Tuning a minibinder against a fungal ricin B lectin domain

The most distinctive residue at this site was a tryptophan on a strand, close to an aspartate and flanked by loops carrying an arginine, leucines and a proline. The target was a ricin B lectin domain-containing protein from Agaricales, possibly just one domain of it, and the binder was a 67-residue helical minibinder. All structures and binding changes here were computed, and none was checked by measurement.

Target sequence: MKLSYSSVLAFASIVAGQVMLHPNTAFNKCLEVRGDVRANGTAVQIFDCNGTPAQMWQLSLGPTSVRLANSNFCLDAGRTPLLGTPMKIWQCLENLPAQEWFLTSDDRIALVDRGLCLDLTNGNLTNTNVVQTFTCTDGNLNQVWLSG

Starting binder: MIVELTESEAQILKMLAENPDYGNGPTPSGKAFAAKARAFLDAALNGEEVDEDALKEFMDEGYVRKR

Structure prediction before any mutation:
């Protein structure tokens, strides 16, 4: 048996699960941590896809955290998420409701038990637009995020 | 009541105590919330009794639920 690569590649199946997340309305835009600043409170925005680690996320279908890949920072909705709450990262904490999301089979990223979805603010595709939570609405393409 | 915290509960209380701005910016209510979190954390670590209803109310406030 080769020690080799198959053990390395079996990896952290979770690590190999890194993806970019694109607004449904523009595959050339990516969900990103502003400036790749890995600190509590750094804004999460869209920007032109550029292949940097700031644009790589780890998440799973169904109940999930939304983790900036290879980091201990998670997408976080804060203490009182409301309509229009701007998204940020925060150090990942187990069982913190603000970091408990659900990736739906129709590609929405919902905050568990809140009726709020990750939402492209005003449908605006301009770089640096900070994304928000907003009422989950069937057919709202601003709430659909394609992985790639 | 003697409060026994899970590791994750203790980590959350510590984060809240240390970060009055976690609730979308520093406000007087955020500072008061952080102080309450610190008081519950300290009581638990010292093995002190804590009002169970007060803890429940704080935990509900800290984890915001749909109403």
């Amino acid at each position: 048996m080769k020690l080799s690569y198959s053990s390395v590649l079996a990896f952290a199946s979770i690590v190999a699960g890194q993806v970019m997340l694109h607004p449904n309305t523009a595959f050339n835009k990516c969900l990103e941590v502003r400036g790749d600043v890995r600190a509590n409170g750094t804004a999460v925005q869209i920007f032109d896809c550029n292949g940097t680690p700031a644009q790589m996320w780890q998440l799973s279908l169904g109940p999930t955290s939304v983790r900036l890949a290879n980091s201990n920072f998670c997408l976080d909705a804060g203490r009182t998420p409301l309509l229009g709450t701007p998204m940020k990262i925060w150090q990942c904490l187990e069982n913190l409701p603000a970091q408990e999301w659900f990736l739906t089979s129709d590609d929405r990223i919902a905050l568990v038990d809140r009726g709020l979805c990750l939402d492209l603010t005003n449908g605006n595709l301009t770089n640096t637009n900070v994304v928000q939570t907003f009422t989950c609405t069937d057919g709202n393409l601003n709430q659909v995020w394609l992985s790639g | 009541m003697i409060v026994e915290l899970t590791e994750s509960e203790a980590q959350i209380l510590k984060m809240l105590a240390e970060n009055p701005d976690y609730g979308n910016g520093p406000t007087p209510s955020g500072k008061a919330f952080a102080a309450k979190a610190r008081a519950f954390l300290d009581a638990a670590l010292n093995g002190e009794e804590v009002d169970e209803d007060a803890l429940k109310e704080f935990m509900d406030e800290g984890y915001v639920r749909k109403r």

In the starting model, the binder's first helix placed S8 by target E94 and N95, I12 against L96, and M15 against W90, L93 and L96. In the following loop, binder N19 touched W90, while Y22 hydrogen-bonded to target D76 and lay among G78, R79, K88 and W90. Binder F33 rested against target R79, and binder Y63 against P97. Each mutant was built from, and compared with, the best design so far, which I call the working design.

The first mutant combined Y to F at position 22 with F to R at position 33, and was predicted to bind much worse. It could not be placed reliably on the target. Phenylalanine lacks the hydroxyl that tyrosine can offer target D76, and an arginine on the second helix might repel target R79, so either swap could have been responsible.

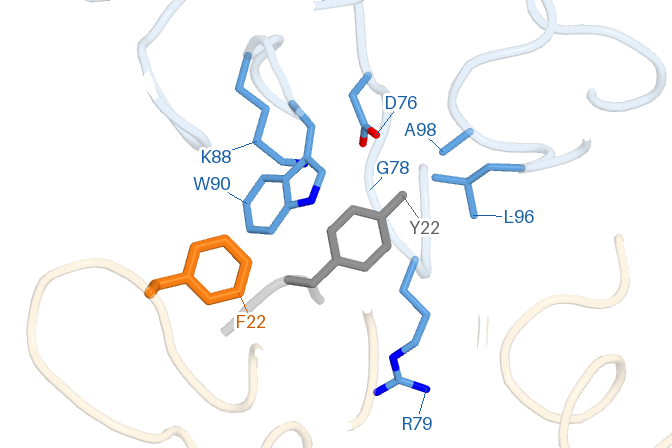
Y to F at position 22, overlaid on the earlier pose near target D76 and W90, with the old side chain gray, the new one orange and target residues blue. Dashes in these pictures mark polar contacts in a single prediction; a bond that most other predictions lack is treated as absent in the text.

Next came Y to W at position 22 with Y to F at position 63, a pair that presumably made a far inferior binder. No trustworthy pose emerged. One swap enlarged the ring beside target D76 and the other removed a hydroxyl from the loop residue beside P97, but their effects could not be separated.

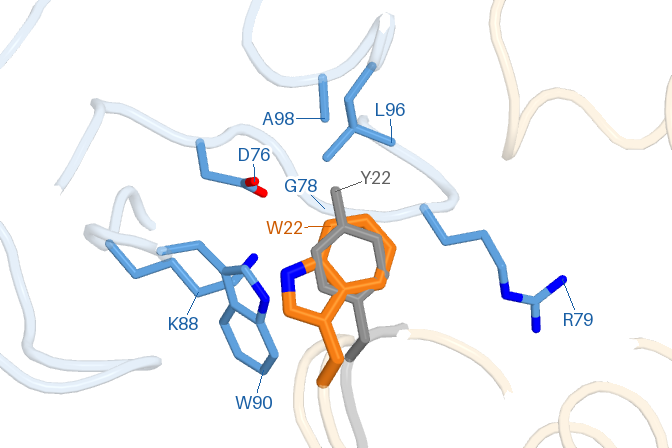
Y to W at position 22, overlaid on the earlier pose among target D76, R79, K88 and W90.

After Y to Q at position 22 alone, the binder was expected to hold on much more loosely, and its placement was uncertain. Glutamine can donate a hydrogen bond, but it is shorter than tyrosine and has no ring to lie against target W90. Polarity alone was apparently insufficient.

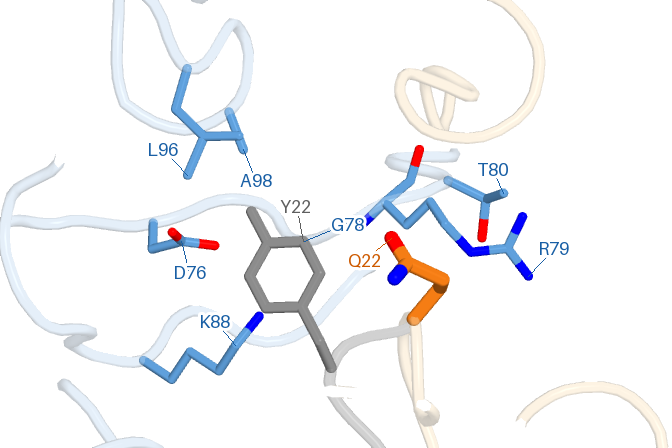
Y to Q at position 22, overlaid on the earlier pose near target D76, R79 and K88.

Swapping F to L at position 33 together with V to L at position 64 made the predicted binding much better. L33 leaned on target R79 as the phenylalanine had, and loop position 64 had no lasting target contact with either side chain. Its neighbor Y63, however, now reached target L96, perhaps because the loop sat differently. This mutant could not show which swap mattered, and both went forward in the new working design.

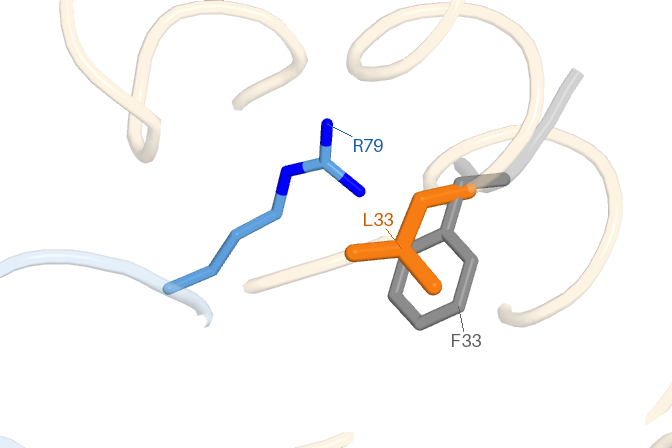
F to L at position 33, beside target R79.

For binding, Y to M at position 22 presumably left the mutant far behind the working design. The tyrosine had been hydrogen-bonding to target D76 and, through its own backbone, to K88, while the methionine version found no dependable pose. A flexible, greasy chain probably could replace neither the flat ring nor the hydroxyl.

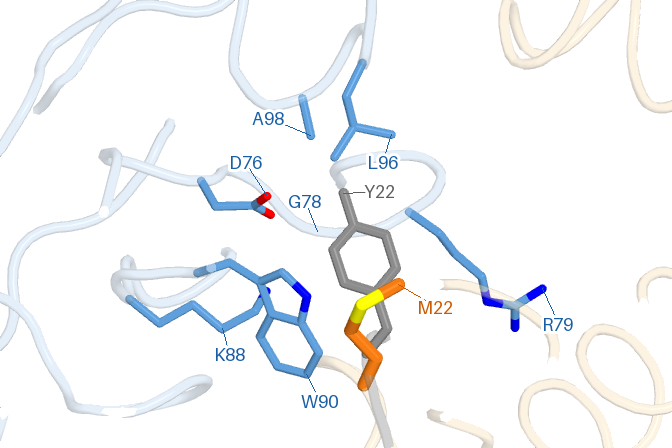
Y to M at position 22, overlaid on the earlier pose near target D76, K88 and W90.

With S to A at position 8, the modelled grip was about as tight as the working design's, so the serine stayed. The swap lost the hydrogen bond to target N95, leaving alanine just grazing E94 and N95. That bond may have been worth little, since water competes well for polar groups at the edge of an interface.

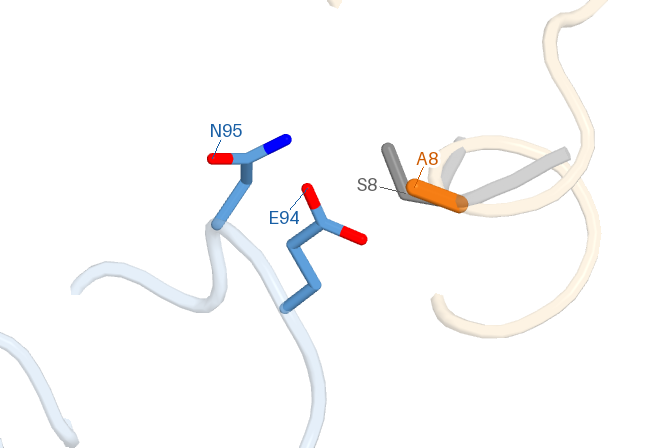
S to A at position 8, next to target E94 and N95.

S to K at position 29, paired with E to D at position 61, made predicted binding worse. Position 29, on the second helix, went from brushing target R79 to brushing T80. On the third helix, E61 had only skimmed P97, whereas D61 formed a salt bridge with R79 and hydrogen bonds to T80. The binder also shifted, bringing its F58 against R79 and moving its Y63 from target L96 to R114. The new polar contacts apparently did not make up for the altered fit, and the pair was dropped.

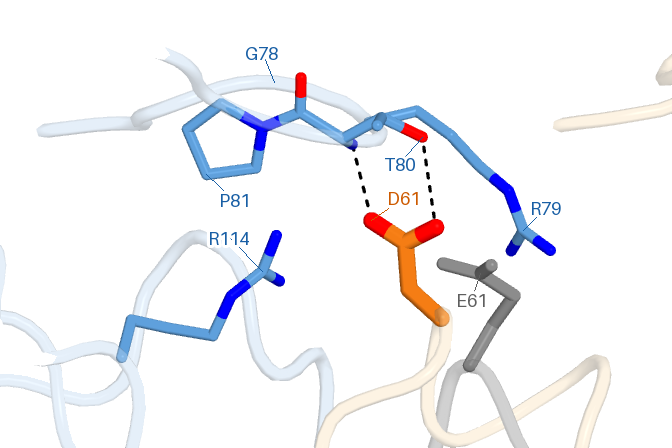
E to D at position 61, with target R79, T80 and R114 nearby.

Q to E at position 11 presumably gave a binder on par with the working design, and was not kept. Both side chains made only glancing contact with target L93 from the first helix, so the added charge probably stayed in solvent.

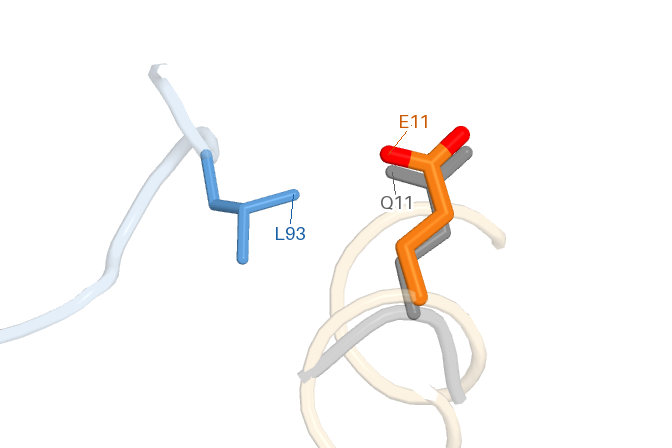
Q to E at position 11, beside target L93.

After Y to W at position 22, this time alone, the predicted hold was much looser. Tryptophan kept the hydrogen bonds to target D76 and K88, stayed against G78, R79 and W90, and even reached L96 and A98. Those contacts did not explain the loss. The larger ring may have fitted with strain, a reminder that touching more of the target need not help.

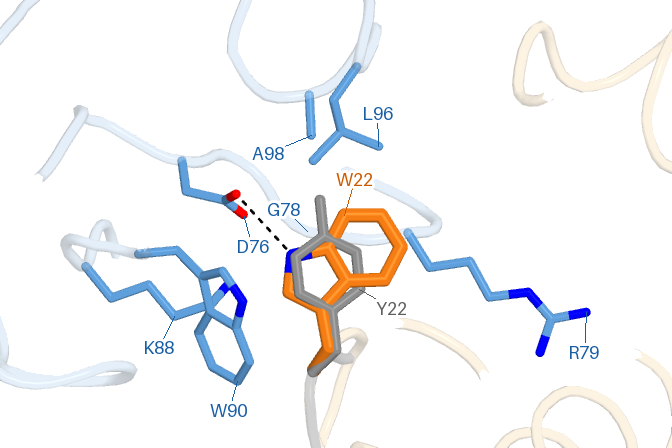
Y to W at position 22, among target D76, W90, L96 and A98.

Combining K to F at position 31 with E to M at position 61 left predicted binding essentially unchanged. Position 31, on the second helix, stayed clear of the target, and methionine skimmed P97 just as glutamate had. The backbone of binder Y22 picked up a hydrogen bond to target R79, with no evident benefit. Neither swap was retained.

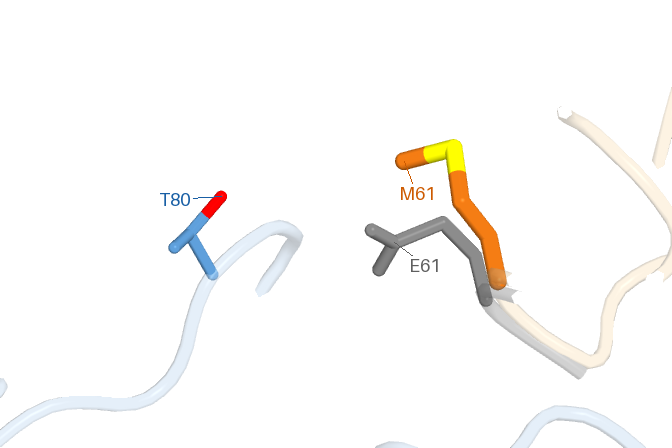
E to M at position 61, near target T80.

As a single swap, Y to F at position 22 presumably made the binder far inferior to the working design. No convincing pose was found. Since the only thing removed was the hydroxyl, this was the cleanest evidence that its hydrogen bond to target D76 mattered.

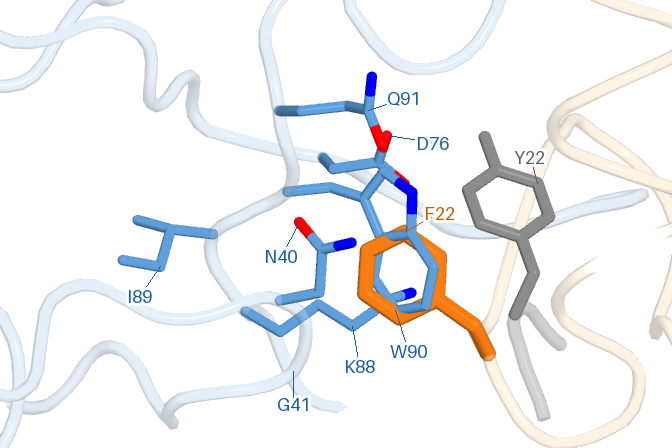
Y to F at position 22, overlaid on the earlier pose near target D76, K88 and W90.

With M to Y at position 15 and L to K at position 45, the binder was expected to hold on far more loosely. Methionine had nestled against target W90, L93 and L96, while tyrosine hydrogen-bonded to W90 and kept L93 but lost L96. Binder S8, N19 and Y63 also lost their contacts with N95, W90 and L96 respectively, despite gains elsewhere such as a salt bridge from binder E61 to target R114. The rigid ring may have disturbed the fit. Position 45 stayed away from the target, though a lysine there could have unsettled the second helix.

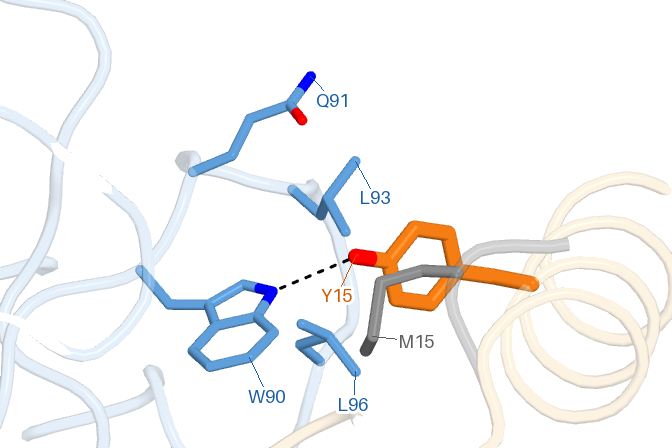
M to Y at position 15, facing target W90, L93 and L96.

M to Q at position 15 made the binding prediction much worse, and left the pose in doubt. Glutamine is about the size of methionine, so the likely problem was putting a polar amide against the greasy patch of target W90, L93 and L96.

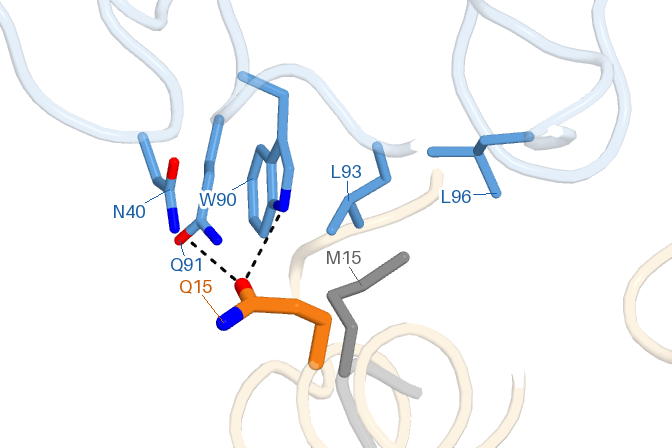
M to Q at position 15, near target W90, Q91, L93 and L96.

In terms of binding, I to Y at position 12 presumably fell far short of the working design. Isoleucine had rested against target L96, and the tyrosine mutant could not be docked with any certainty. A big ring may simply have been too much for that space beside the first helix.

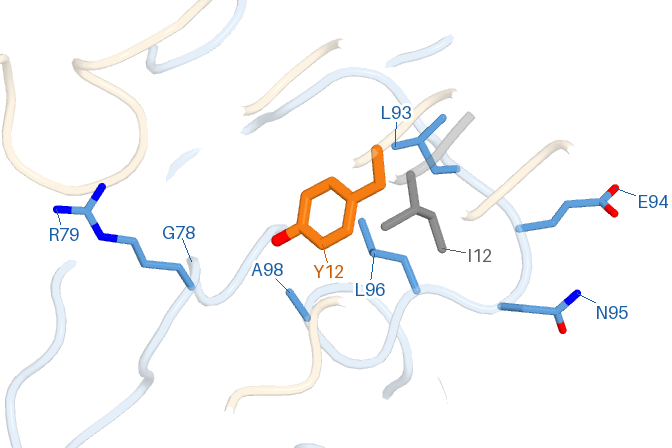
I to Y at position 12, near target L93, N95 and L96.

After I to R at position 12, the computed hold was much looser. Arginine still touched target L96, added N95 and hydrogen-bonded to the backbone of E94, while binder S8 lost its bond to N95. Together with the tyrosine result, this suggested that L96 was best met by a compact hydrophobic side chain.

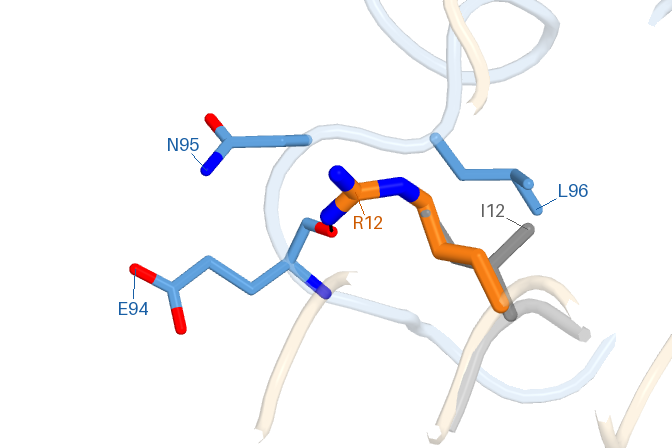
I to R at position 12, alongside target E94, N95 and L96.

G to I at position 62 was predicted to make binding much worse, with no credible pose. The glycine sat in the loop just before Y63 and lightly touched target N95 and P97. A branched side chain could have crowded them, or blocked a backbone turn that glycine makes easily.

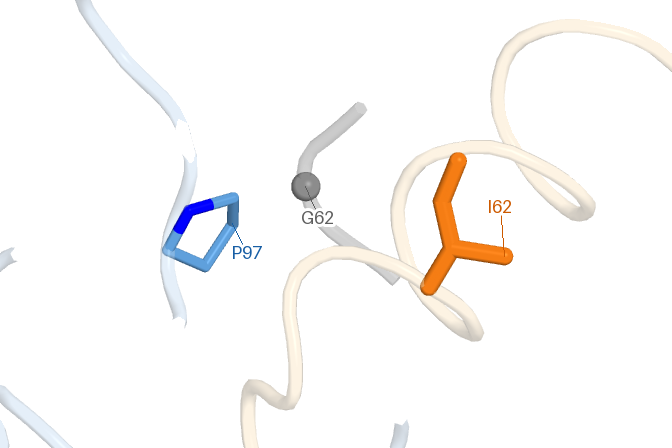
G to I at position 62, overlaid on the earlier pose beside target P97.

L to F at position 33 presumably made the binder superior to the working design, and it was carried forward. The restored phenylalanine lay against target R79, as leucine had, but binder E57 and E61 on the third helix now both formed salt bridges with that arginine. An aromatic face suits a guanidinium group and may have held it within reach of the acids. This also pointed to L64 as the useful half of the earlier pair.

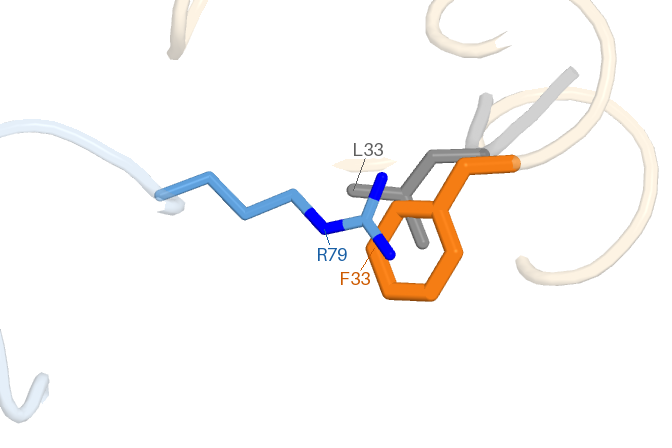
L to F at position 33, beside target R79.

With A to S at position 34 and D to E at position 60, the binder was expected to hold on about as tightly as the working design. These positions, on the second and third helices, had no persistent target contact before or after, and the swaps were not kept.

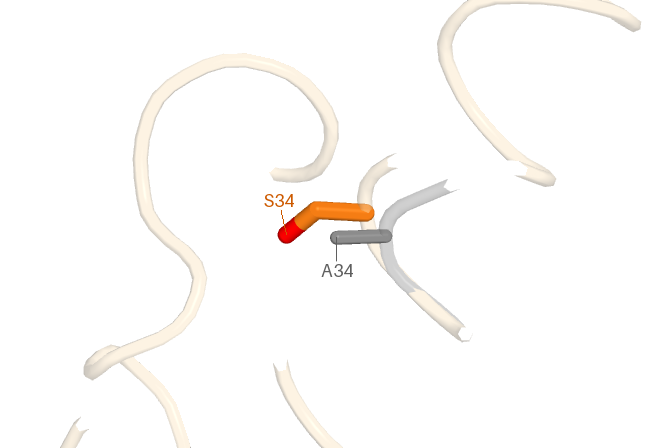
A to S at position 34, with no target residue close enough to be drawn.

The best design overall was the one with F33 restored, and it had a confidently modelled interface. It differed from the start only by V to L at position 64, yet was predicted to bind much better. Because L64 made no lasting target contact, its effect was probably indirect, perhaps through the loop that presents Y63.

Final binder: MIVELTESEAQILKMLAENPDYGNGPTPSGKAFAAKARAFLDAALNGEEVDEDALKEFMDEGYLRKR

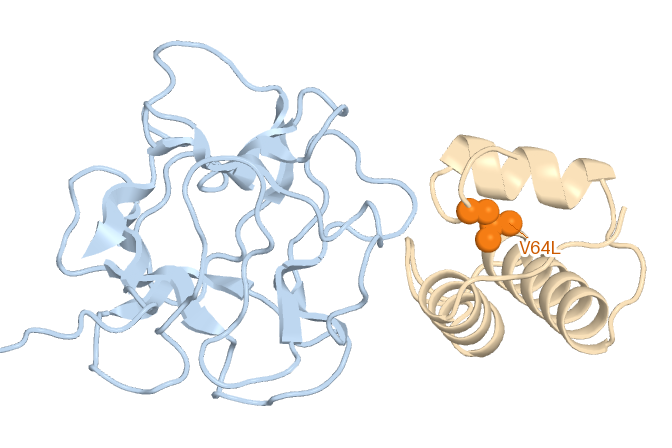
The whole final complex, with the target pale blue, the binder pale orange and the side chain that differs from the start as orange spheres.

So what did this target want? The predictions favored tyrosine at binder position 22, with a hydroxyl for target D76 and a ring against G78, R79 and W90, and F, W, Q and M all fared far worse there. They favored a flexible hydrophobic M15 against target W90, L93 and L96, and a compact I12 against L96. Around target R79 they favored an aromatic F33, with E57 and E61 as salt-bridge partners, although neither acid was tested alone. In the binder's closing loop they favored glycine at 62 and leucine at 64, on either side of the Y63 that met target L96 and P97.

The swaps tried at binder positions 8, 11, 31, 34 and 60 made little predicted difference. The things to avoid were replacing Y22, putting bulky or polar side chains at 12 and 15, crowding position 62, and assuming that an extra hydrogen bond or salt bridge would improve predicted binding.